# Minibinder mutations against a Saccharibacillus SMI1/KNR4 family protein

Target sequence: MRGNLNQLIDQVRTALLKSPERIIIGKIEDAAVLDEHATINVGDYREMLDLFDGARCGAIDLWSYADLPQHQFRVSDVEGGPNAWIEIGQVLYEPLLLNRENGSIYLLNTDRDDLCLLASNLQSFLKNDIFGSGYAKLVPDHEHDGWYLFLHEMGLV

Starting binder sequence: LSLIELYYITEDVADEAIYELEEELGIDLLEDIDDAEEVVEMVMEVAERYIEEMGLSPKKRKFFEKLVRKFLKILYYRRR

In silico complex, binder last:
């Protein structure tokens, strides 16, 4: 799984760089270089940081390691708080939450104060919802969304 | 403008509206007002004027206003 995902991410990163006009639809940073003192408890999010240290994928922002602390303020009001959750990004300003206990990925609907399960683990979330057809369910008009169209060109959707 | 492009300029619009309002009133909106919804509505009165000038379709305008409101709440709570 990780080897295939790493290859997928490298292909996406390379394709984005070959077309400078595509910086307006996304950017995938290089993998994190974390020393022993940088190991705040990121749980399963470490798996993403080993692949890239921050990204913008159309409507989805994924936080870099350095930016994580400033983005945890929305977790304090969710049941279980920061001991149960880590905010790893957002979809159009709605928080993406990683469950520290089991690694599942949720989207917090801030208007309804409810959690929607997106994926059972981070690797499935990346493969299916960011770099796959599941992205279409996260945006209001996927047929005209530049990230979705880019994924289609790459044969991923 | 596409929906992603609107998403990417949301913060600029919000920041400009805050700046204009703070200059007009002489206050720090995020520090001096103890109610997130009050701050959001005050800033949105200014931001809606900017948004009107953009000539968006009704659907895109509603979408963009919602984004600006969400960002304003983020700014309010992140500073606290």
């Amino acid at each position: 799984m990780r080897g295939n995902l790493n290859q997928l991410i490298d292909q996406v990163r390379t394709a984005l760089l070959k077309s400078p006009e595509r910086i307006i639809i996304g950017k995938i940073e290089d993998a994190a270089v974390l020393d022993e003192h940088a190991t705040i408890n990121v749980g399963d999010y470490r798996e993403m940081l080993d692949l890239f240290d921050g990204a913008r994928c159309g409507a989805i922002d994924l936080w870099s390691y350095a930016d994580l602390p400033q983005h945890q303020f929305r977790v304090s009001d969710v049941e279980g708080g920061p001991n149960a959750w880590i905010e790893i990004g957002q979809v159009l300003y709605e928080p993406l939450l990683l469950n520290r206990e089991n690694g599942s990925i949720y989207l917090l609907n801030t208007d309804r104060d409810d959690l929607c399960l997106l994926a059972s683990n981070l690797q499935s979330f990346l493969k299916n919802d960011i770099f796959g057809s599941g992205y279409a369910k996260l945006v209001p008009d996927h047929e005209h969304d530049g990230w979705y169209l880019f994924l289609h060109e790459m044969g991923l959707v | 403008l596409s929906l992603i492009e609107l998403y990417y300029i949301t913060e600029d619009v919000a920041d400009e509206a805050i700046y204009e309002l703070e200059e007009e009133l002489g206050i720090d909106l995020l520090e001096d007002i103890d109610d997130a919804e009050e701050v959001v509505e005050m800033v949105m009165e200014v931001a809606e004027r900017y948004i009107e000038e953009m000539g968006l379709s009704p659907k895109k305008r509603k979408f963009f206003e919602k984004l600006v409101r969400k960002f304003l709440k983020i700014l309010y709570y992140r500073r606290r």

All structures and outcomes here are computed predictions, and none comes from a binding measurement.

## Thr10Ala

Thr10Ala is predicted to bind far worse than the starting design, our initial baseline. Thr10, in the binder's first helix, rests against target Tyr93, whereas alanine makes no lasting contact. Binder Tyr7 and Phe63 also lose contacts, so shortening this side chain may unsettle the surrounding patch. Thr10 stays.

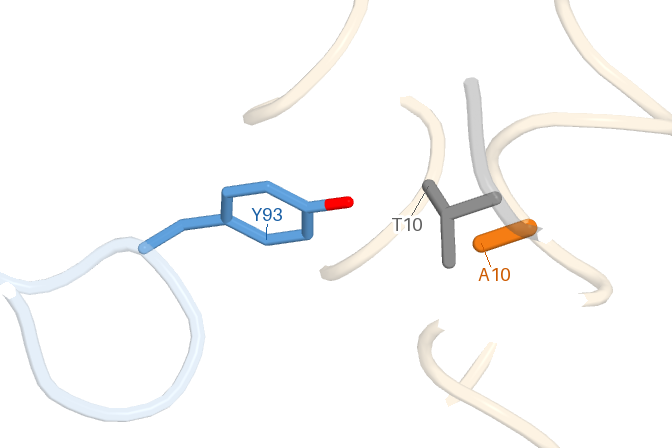
Thr10Ala beside target Tyr93, with the old side chain gray, the new one orange and target residues blue. Throughout, dashed lines are the polar contacts of just the one model drawn; the text follows the consensus of the predictions, so the two can differ.

## Ile4Trp

Modelled with the target, the Ile4Trp mutant looks like a weaker binder. Ile4, in the first helix, touches target Gly58 and Asp145, and tryptophan additionally reaches Ile24 and Ile25. However, binder Tyr7 no longer lies against target Asp61, and binder Leu67 leaves target Tyr93. The bulky ring probably makes its new contacts at its neighbours' expense, and it is dropped.

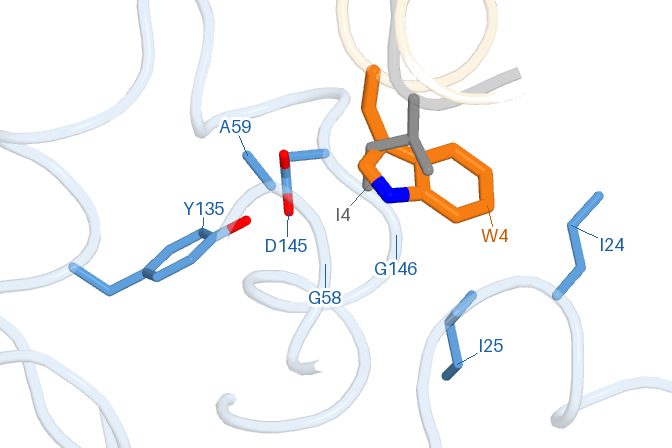
Ile4Trp with target Ile24, Ile25, Gly58 and Asp145.

## Tyr7Gln

Tyr7Gln associates far less readily than the baseline in the prediction. Tyr7, also in the first helix, lies against target Ala59, Asp61, Leu92 and Tyr93 and hydrogen-bonds to Asp61 and Gln90. Glutamine retains only the Leu92 contact. It can form hydrogen bonds too, but apparently lacks the reach and flat surface this site needs, so tyrosine stays.

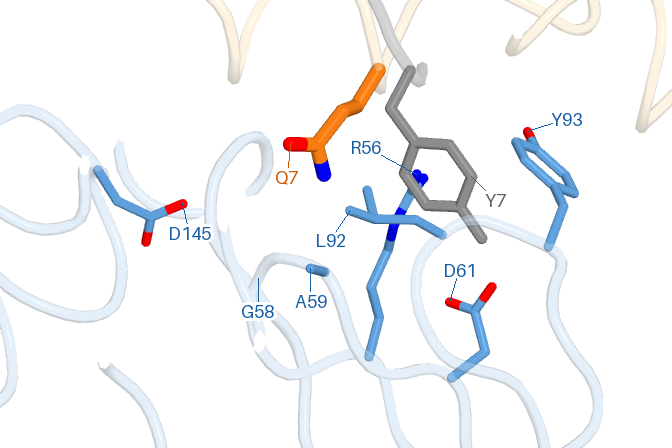
Tyr7Gln among target Ala59, Asp61, Leu92 and Tyr93.

## Leu3Ser + Phe71Ala

The predicted effect of Leu3Ser + Phe71Ala on binding is detrimental. Near the start of the first helix, Leu3 sits against target Pro140, which serine only grazes. In the third helix, Ala71 still touches target Tyr93 as phenylalanine does, but binder Glu11 loses its hydrogen bond to that tyrosine. Both mutations remove hydrophobic surface, so either could be responsible. Neither is kept.

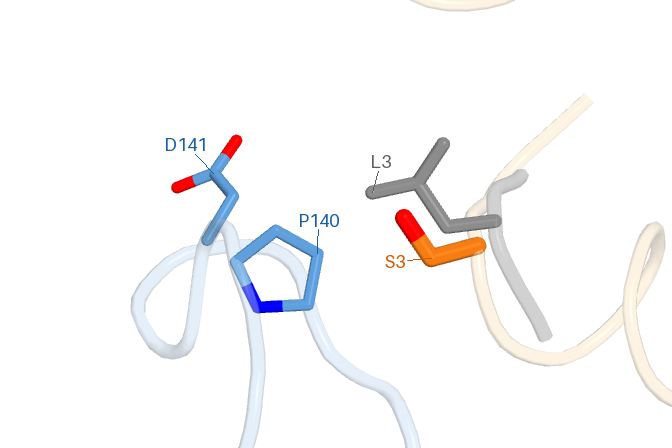
Leu3Ser near target Pro140 and Asp141.

## Lys70His

Lys70His leaves predicted binding about where it is. Lys70, in the third helix, lies along target Tyr93 and forms a salt bridge with Glu94. Histidine keeps the Tyr93 contact and hydrogen-bonds to target Glu94 and Thr110. These bonds plausibly stand in for the salt bridge, but without a net gain the baseline keeps lysine.

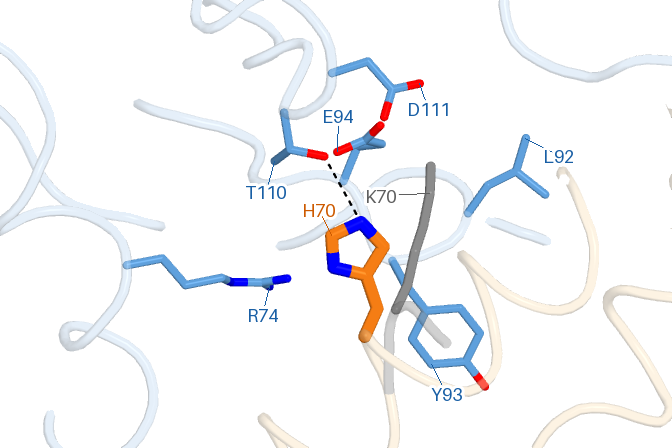
Lys70His with target Tyr93, Glu94 and Thr110.

## Leu3Phe + Tyr77Lys

Leu3Phe + Tyr77Lys is expected to improve binding. Phe3 keeps leucine's contact with target Pro140 and extends to Asp141. In the third helix, binder Tyr77 touches only target Phe73, while lysine also reaches target Arg74 and forms a salt bridge with target Asp77.

Both changes make chemical sense: aromatic rings sit well against proline, and lysine offers a hydrocarbon stem for Phe73 and a positive tip for the aspartate. Neither is tested alone, so the credit can't be divided. This double mutant becomes the baseline.

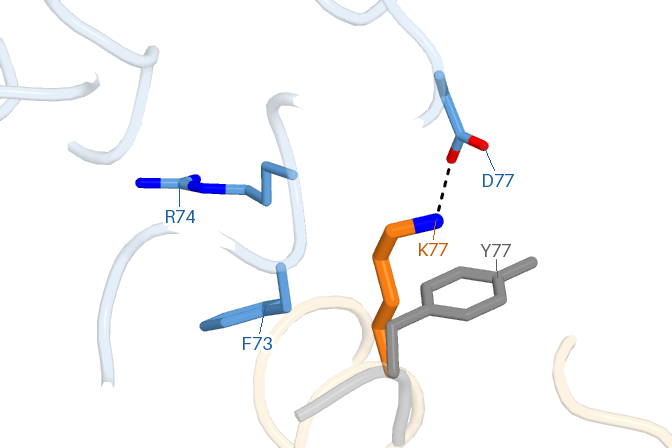
Binder Tyr77Lys facing target Phe73, Arg74 and Asp77.

## Ile4Leu + Leu67Phe

Ile4Leu + Leu67Phe is predicted to bind much like the new baseline. Leu4 keeps target Gly58, trading Ala59 for Ile25 and Gly146. Phe67, in the third helix, covers target Leu92 and Tyr93 just as leucine does. Binder Tyr8 loses hydrogen bonds to the target backbone, yet the pair of hydrophobic swaps seems tolerated. Neither is carried forward.

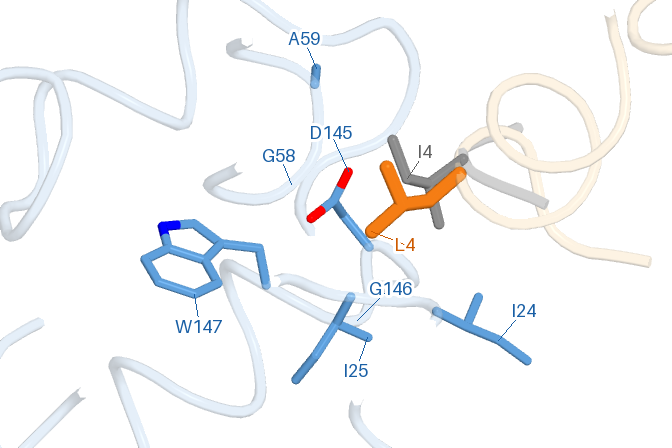
Ile4Leu near target Ile25, Gly58, Ala59 and Gly146.

## Tyr8Phe + Arg80Leu

In the modelled complex, Tyr8Phe + Arg80Leu seems no different as a binder. Tyr8, in the first helix, contacts target Ile24, Ile25, Arg56 and Gly58 and hydrogen-bonds to the backbone of Ile25 and Gly58. Phenylalanine, lacking the hydroxyl, retains only Ile24 and Arg56. Binder position 80, at the C-terminus, has no persistent target contact with either residue. Those backbone hydrogen bonds therefore look dispensable here, and the baseline stands.

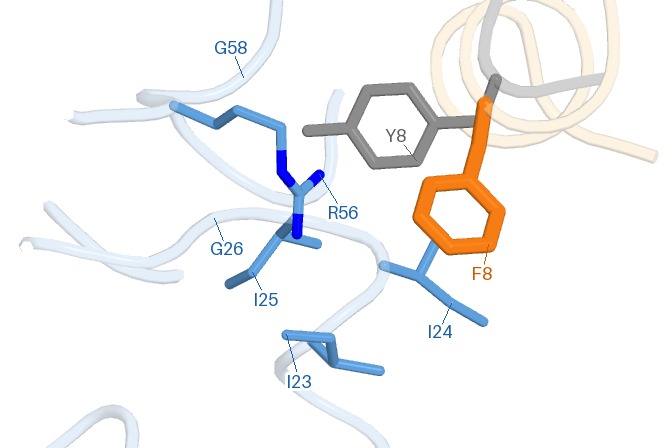
Tyr8Phe with target Ile24, Ile25, Arg56 and Gly58.

## Arg78Glu

The Arg78Glu mutant is modelled to associate about as readily as the baseline. Both side chains touch target Phe73 from the end of the binder's third helix. Since the charge is reversed, the contact probably depends on the hydrocarbon portion they share. Arginine stays.

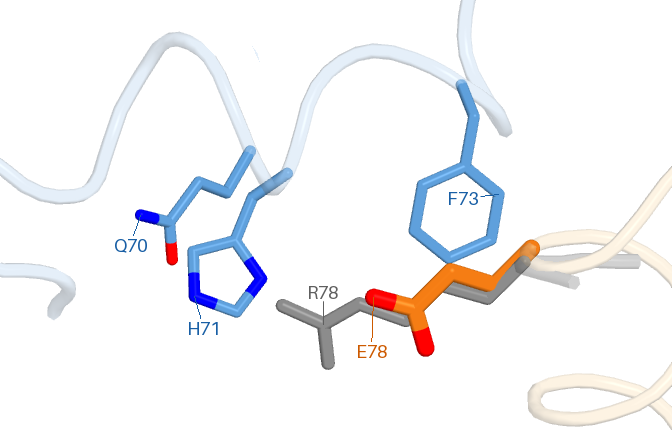
Arg78Glu near target Gln70, His71 and Phe73.

## Arg78Gln

The computed effect of Arg78Gln is neutral. Glutamine likewise maintains the contact with target Phe73. With positive, negative and uncharged residues all faring similarly, charge seems unimportant at this position, and the baseline is unchanged.

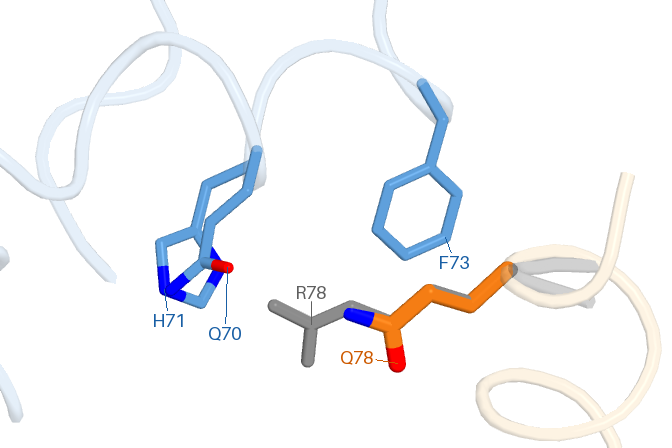
Arg78Gln near target Gln70, His71 and Phe73.

## Leu67Asp + Lys70Asp

Leu67Asp + Lys70Asp sharply weakens predicted binding. In the baseline, Leu67 covers target Leu92 and Tyr93, while Lys70 touches Tyr93 and pairs with Glu94. The mutant can't be placed reliably on the target, so its contacts are unknown. Plausibly, one carboxylate is unwelcome on the hydrophobic patch and the other repels Glu94, though their effects can't be separated. Both are discarded.

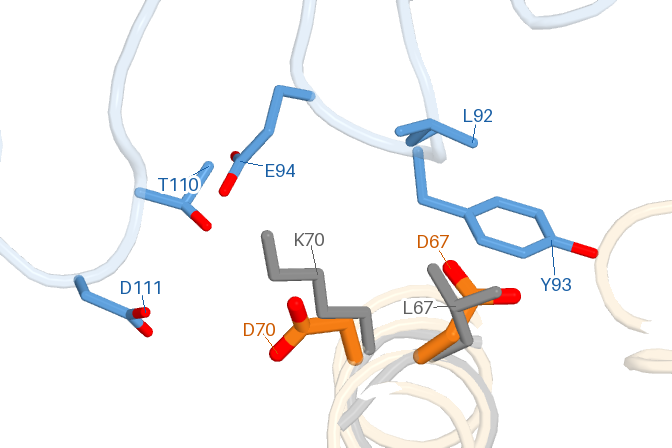
Leu67Asp + Lys70Asp laid onto the baseline's pose, near target Leu92, Tyr93 and Glu94.

## Thr10Ile

Thr10Ile is expected to weaken binding. Isoleucine still touches target Tyr93, but binder Tyr7 loses its hydrogen bond to target Gln90, and binder Tyr8 loses contact with target Ile25. With alanine also unfavorable, this position may need threonine's intermediate size or its hydroxyl, so it stays.

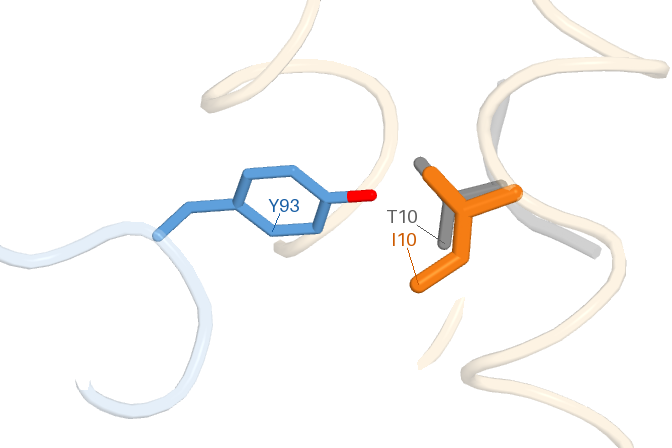
Thr10Ile beside target Tyr93.

## Tyr8Glu + Phe63Met

According to the prediction, Tyr8Glu + Phe63Met binds worse than the baseline. Glu8 touches target Ile24 and forms a salt bridge with Arg56, but gives up tyrosine's contacts with Ile25 and Gly58. In the third helix, Met63 retains target Pro140 and loses Leu92, and binder Lys66 loses its salt bridge to target Asp111. The new ion pair evidently isn't enough, although either mutation could cause the decline. Neither is kept.

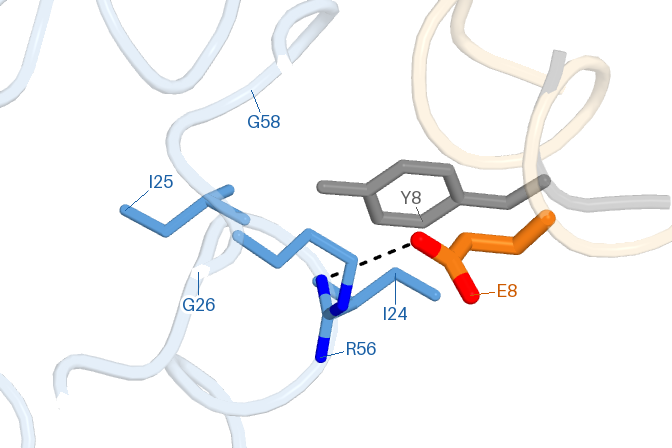
Tyr8Glu with target Ile24, Ile25, Arg56 and Gly58.

## Tyr8Phe + Ile74Tyr

Tyr8Phe + Ile74Tyr appears to be a weaker binder when modelled. Phe8 again touches only target Ile24 and Arg56. Binder Ile74, in the third helix, bridges target Phe73, Arg74 and Tyr93. Tyrosine there gains a hydrogen bond to target His71 but leaves Tyr93, and binder Lys77 loses contact with target Arg74. Because Tyr8Phe is tolerated alongside Arg80Leu, Ile74Tyr is the likelier cause, though it isn't tested alone. The baseline stands.

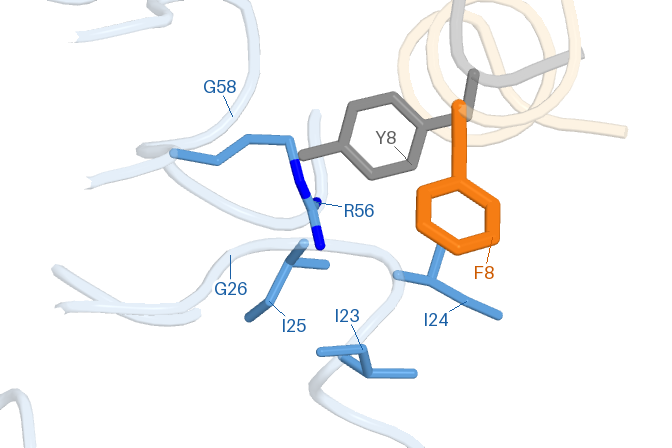
Tyr8Phe near target Ile24, Ile25, Arg56 and Gly58.

## Phe63Leu

Phe63Leu is predicted to associate about as readily as the baseline. Phenylalanine spans target Leu92 and Pro140, while leucine reaches only Pro140. Binder Phe3 picks up Leu92, which may compensate, although it also does so in the less favorable Tyr8Glu + Phe63Met mutant. Phe63 is retained.

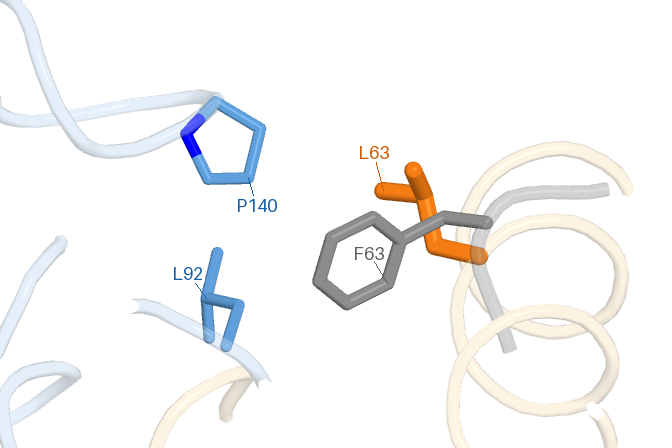
Phe63Leu with target Leu92 and Pro140.

## Tyr7Arg

The computed effect of Tyr7Arg on binding is unfavorable. Arginine forms a salt bridge with target Asp61, but sits close to the positively charged target Arg56 and loses tyrosine's contacts with Ala59, Gln90, Leu92 and Tyr93. As with glutamine, a flexible polar side chain seems a poor substitute for the ring, and tyrosine stays.

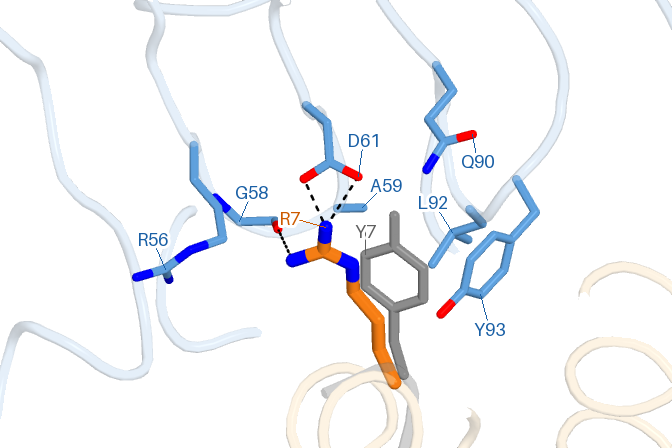
Tyr7Arg among target Arg56, Asp61, Gln90, Leu92 and Tyr93.

## Tyr8Arg

Tyr8Arg strengthens predicted binding and becomes the baseline. Arginine loses tyrosine's contacts with target Ile25, but keeps Ile24, Arg56 and the hydrogen bond to the Gly58 backbone, and adds a salt bridge with target Asp61. Binder Ile4 also gains target Ile25, Asp145 and Gly146.

The new salt bridge probably outweighs the like charge of nearby Arg56. Unlike Tyr7Arg, this mutation reaches Asp61 while leaving the Tyr7 ring in place.

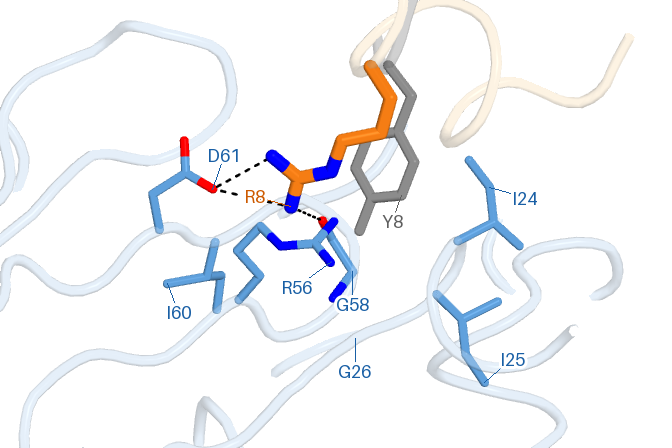
Tyr8Arg with target Ile24, Arg56, Gly58 and Asp61.

## The final design

The best design overall carries Leu3Phe + Tyr8Arg + Tyr77Lys. It is predicted to bind better than the starting design, with a confidently modelled interface.

Final binder sequence: LSFIELYRITEDVADEAIYELEEELGIDLLEDIDDAEEVVEMVMEVAERYIEEMGLSPKKRKFFEKLVRKFLKILYKRRR

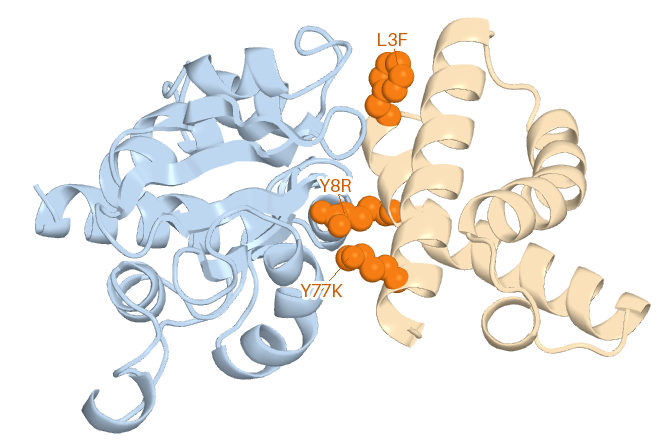
The final complex, with the target pale blue, the binder pale orange and side chains that differ from the start as orange spheres.

## What this target wants

The predictions favor a binder whose first and third helices enclose the target's Leu92 and Tyr93 loop. Binder position 7 wants tyrosine, which covers that loop and hydrogen-bonds to target Asp61 and Gln90, and position 10 prefers threonine to alanine or isoleucine. Hydrophobic residues at binder positions 3, 63, 67, 71 and 74 fill out the surface from target Pro140 to Phe73, with a medium aliphatic side chain at position 4.

Around this core, the predictions favor arginine at binder position 8 for target Asp61, and lysine or histidine at 70 for target Glu94. Lysine at 77, facing target Asp77, is favored together with Phe3. Position 78 seems indifferent to charge.

Avoid glutamine or arginine at binder position 7, tryptophan at 4, aspartates at 67 and 70 together, shrinking 3 and 71 together, and probably tyrosine at 74. In these models, an extra contact or salt bridge seldom pays if it costs the packing around target Leu92 and Tyr93.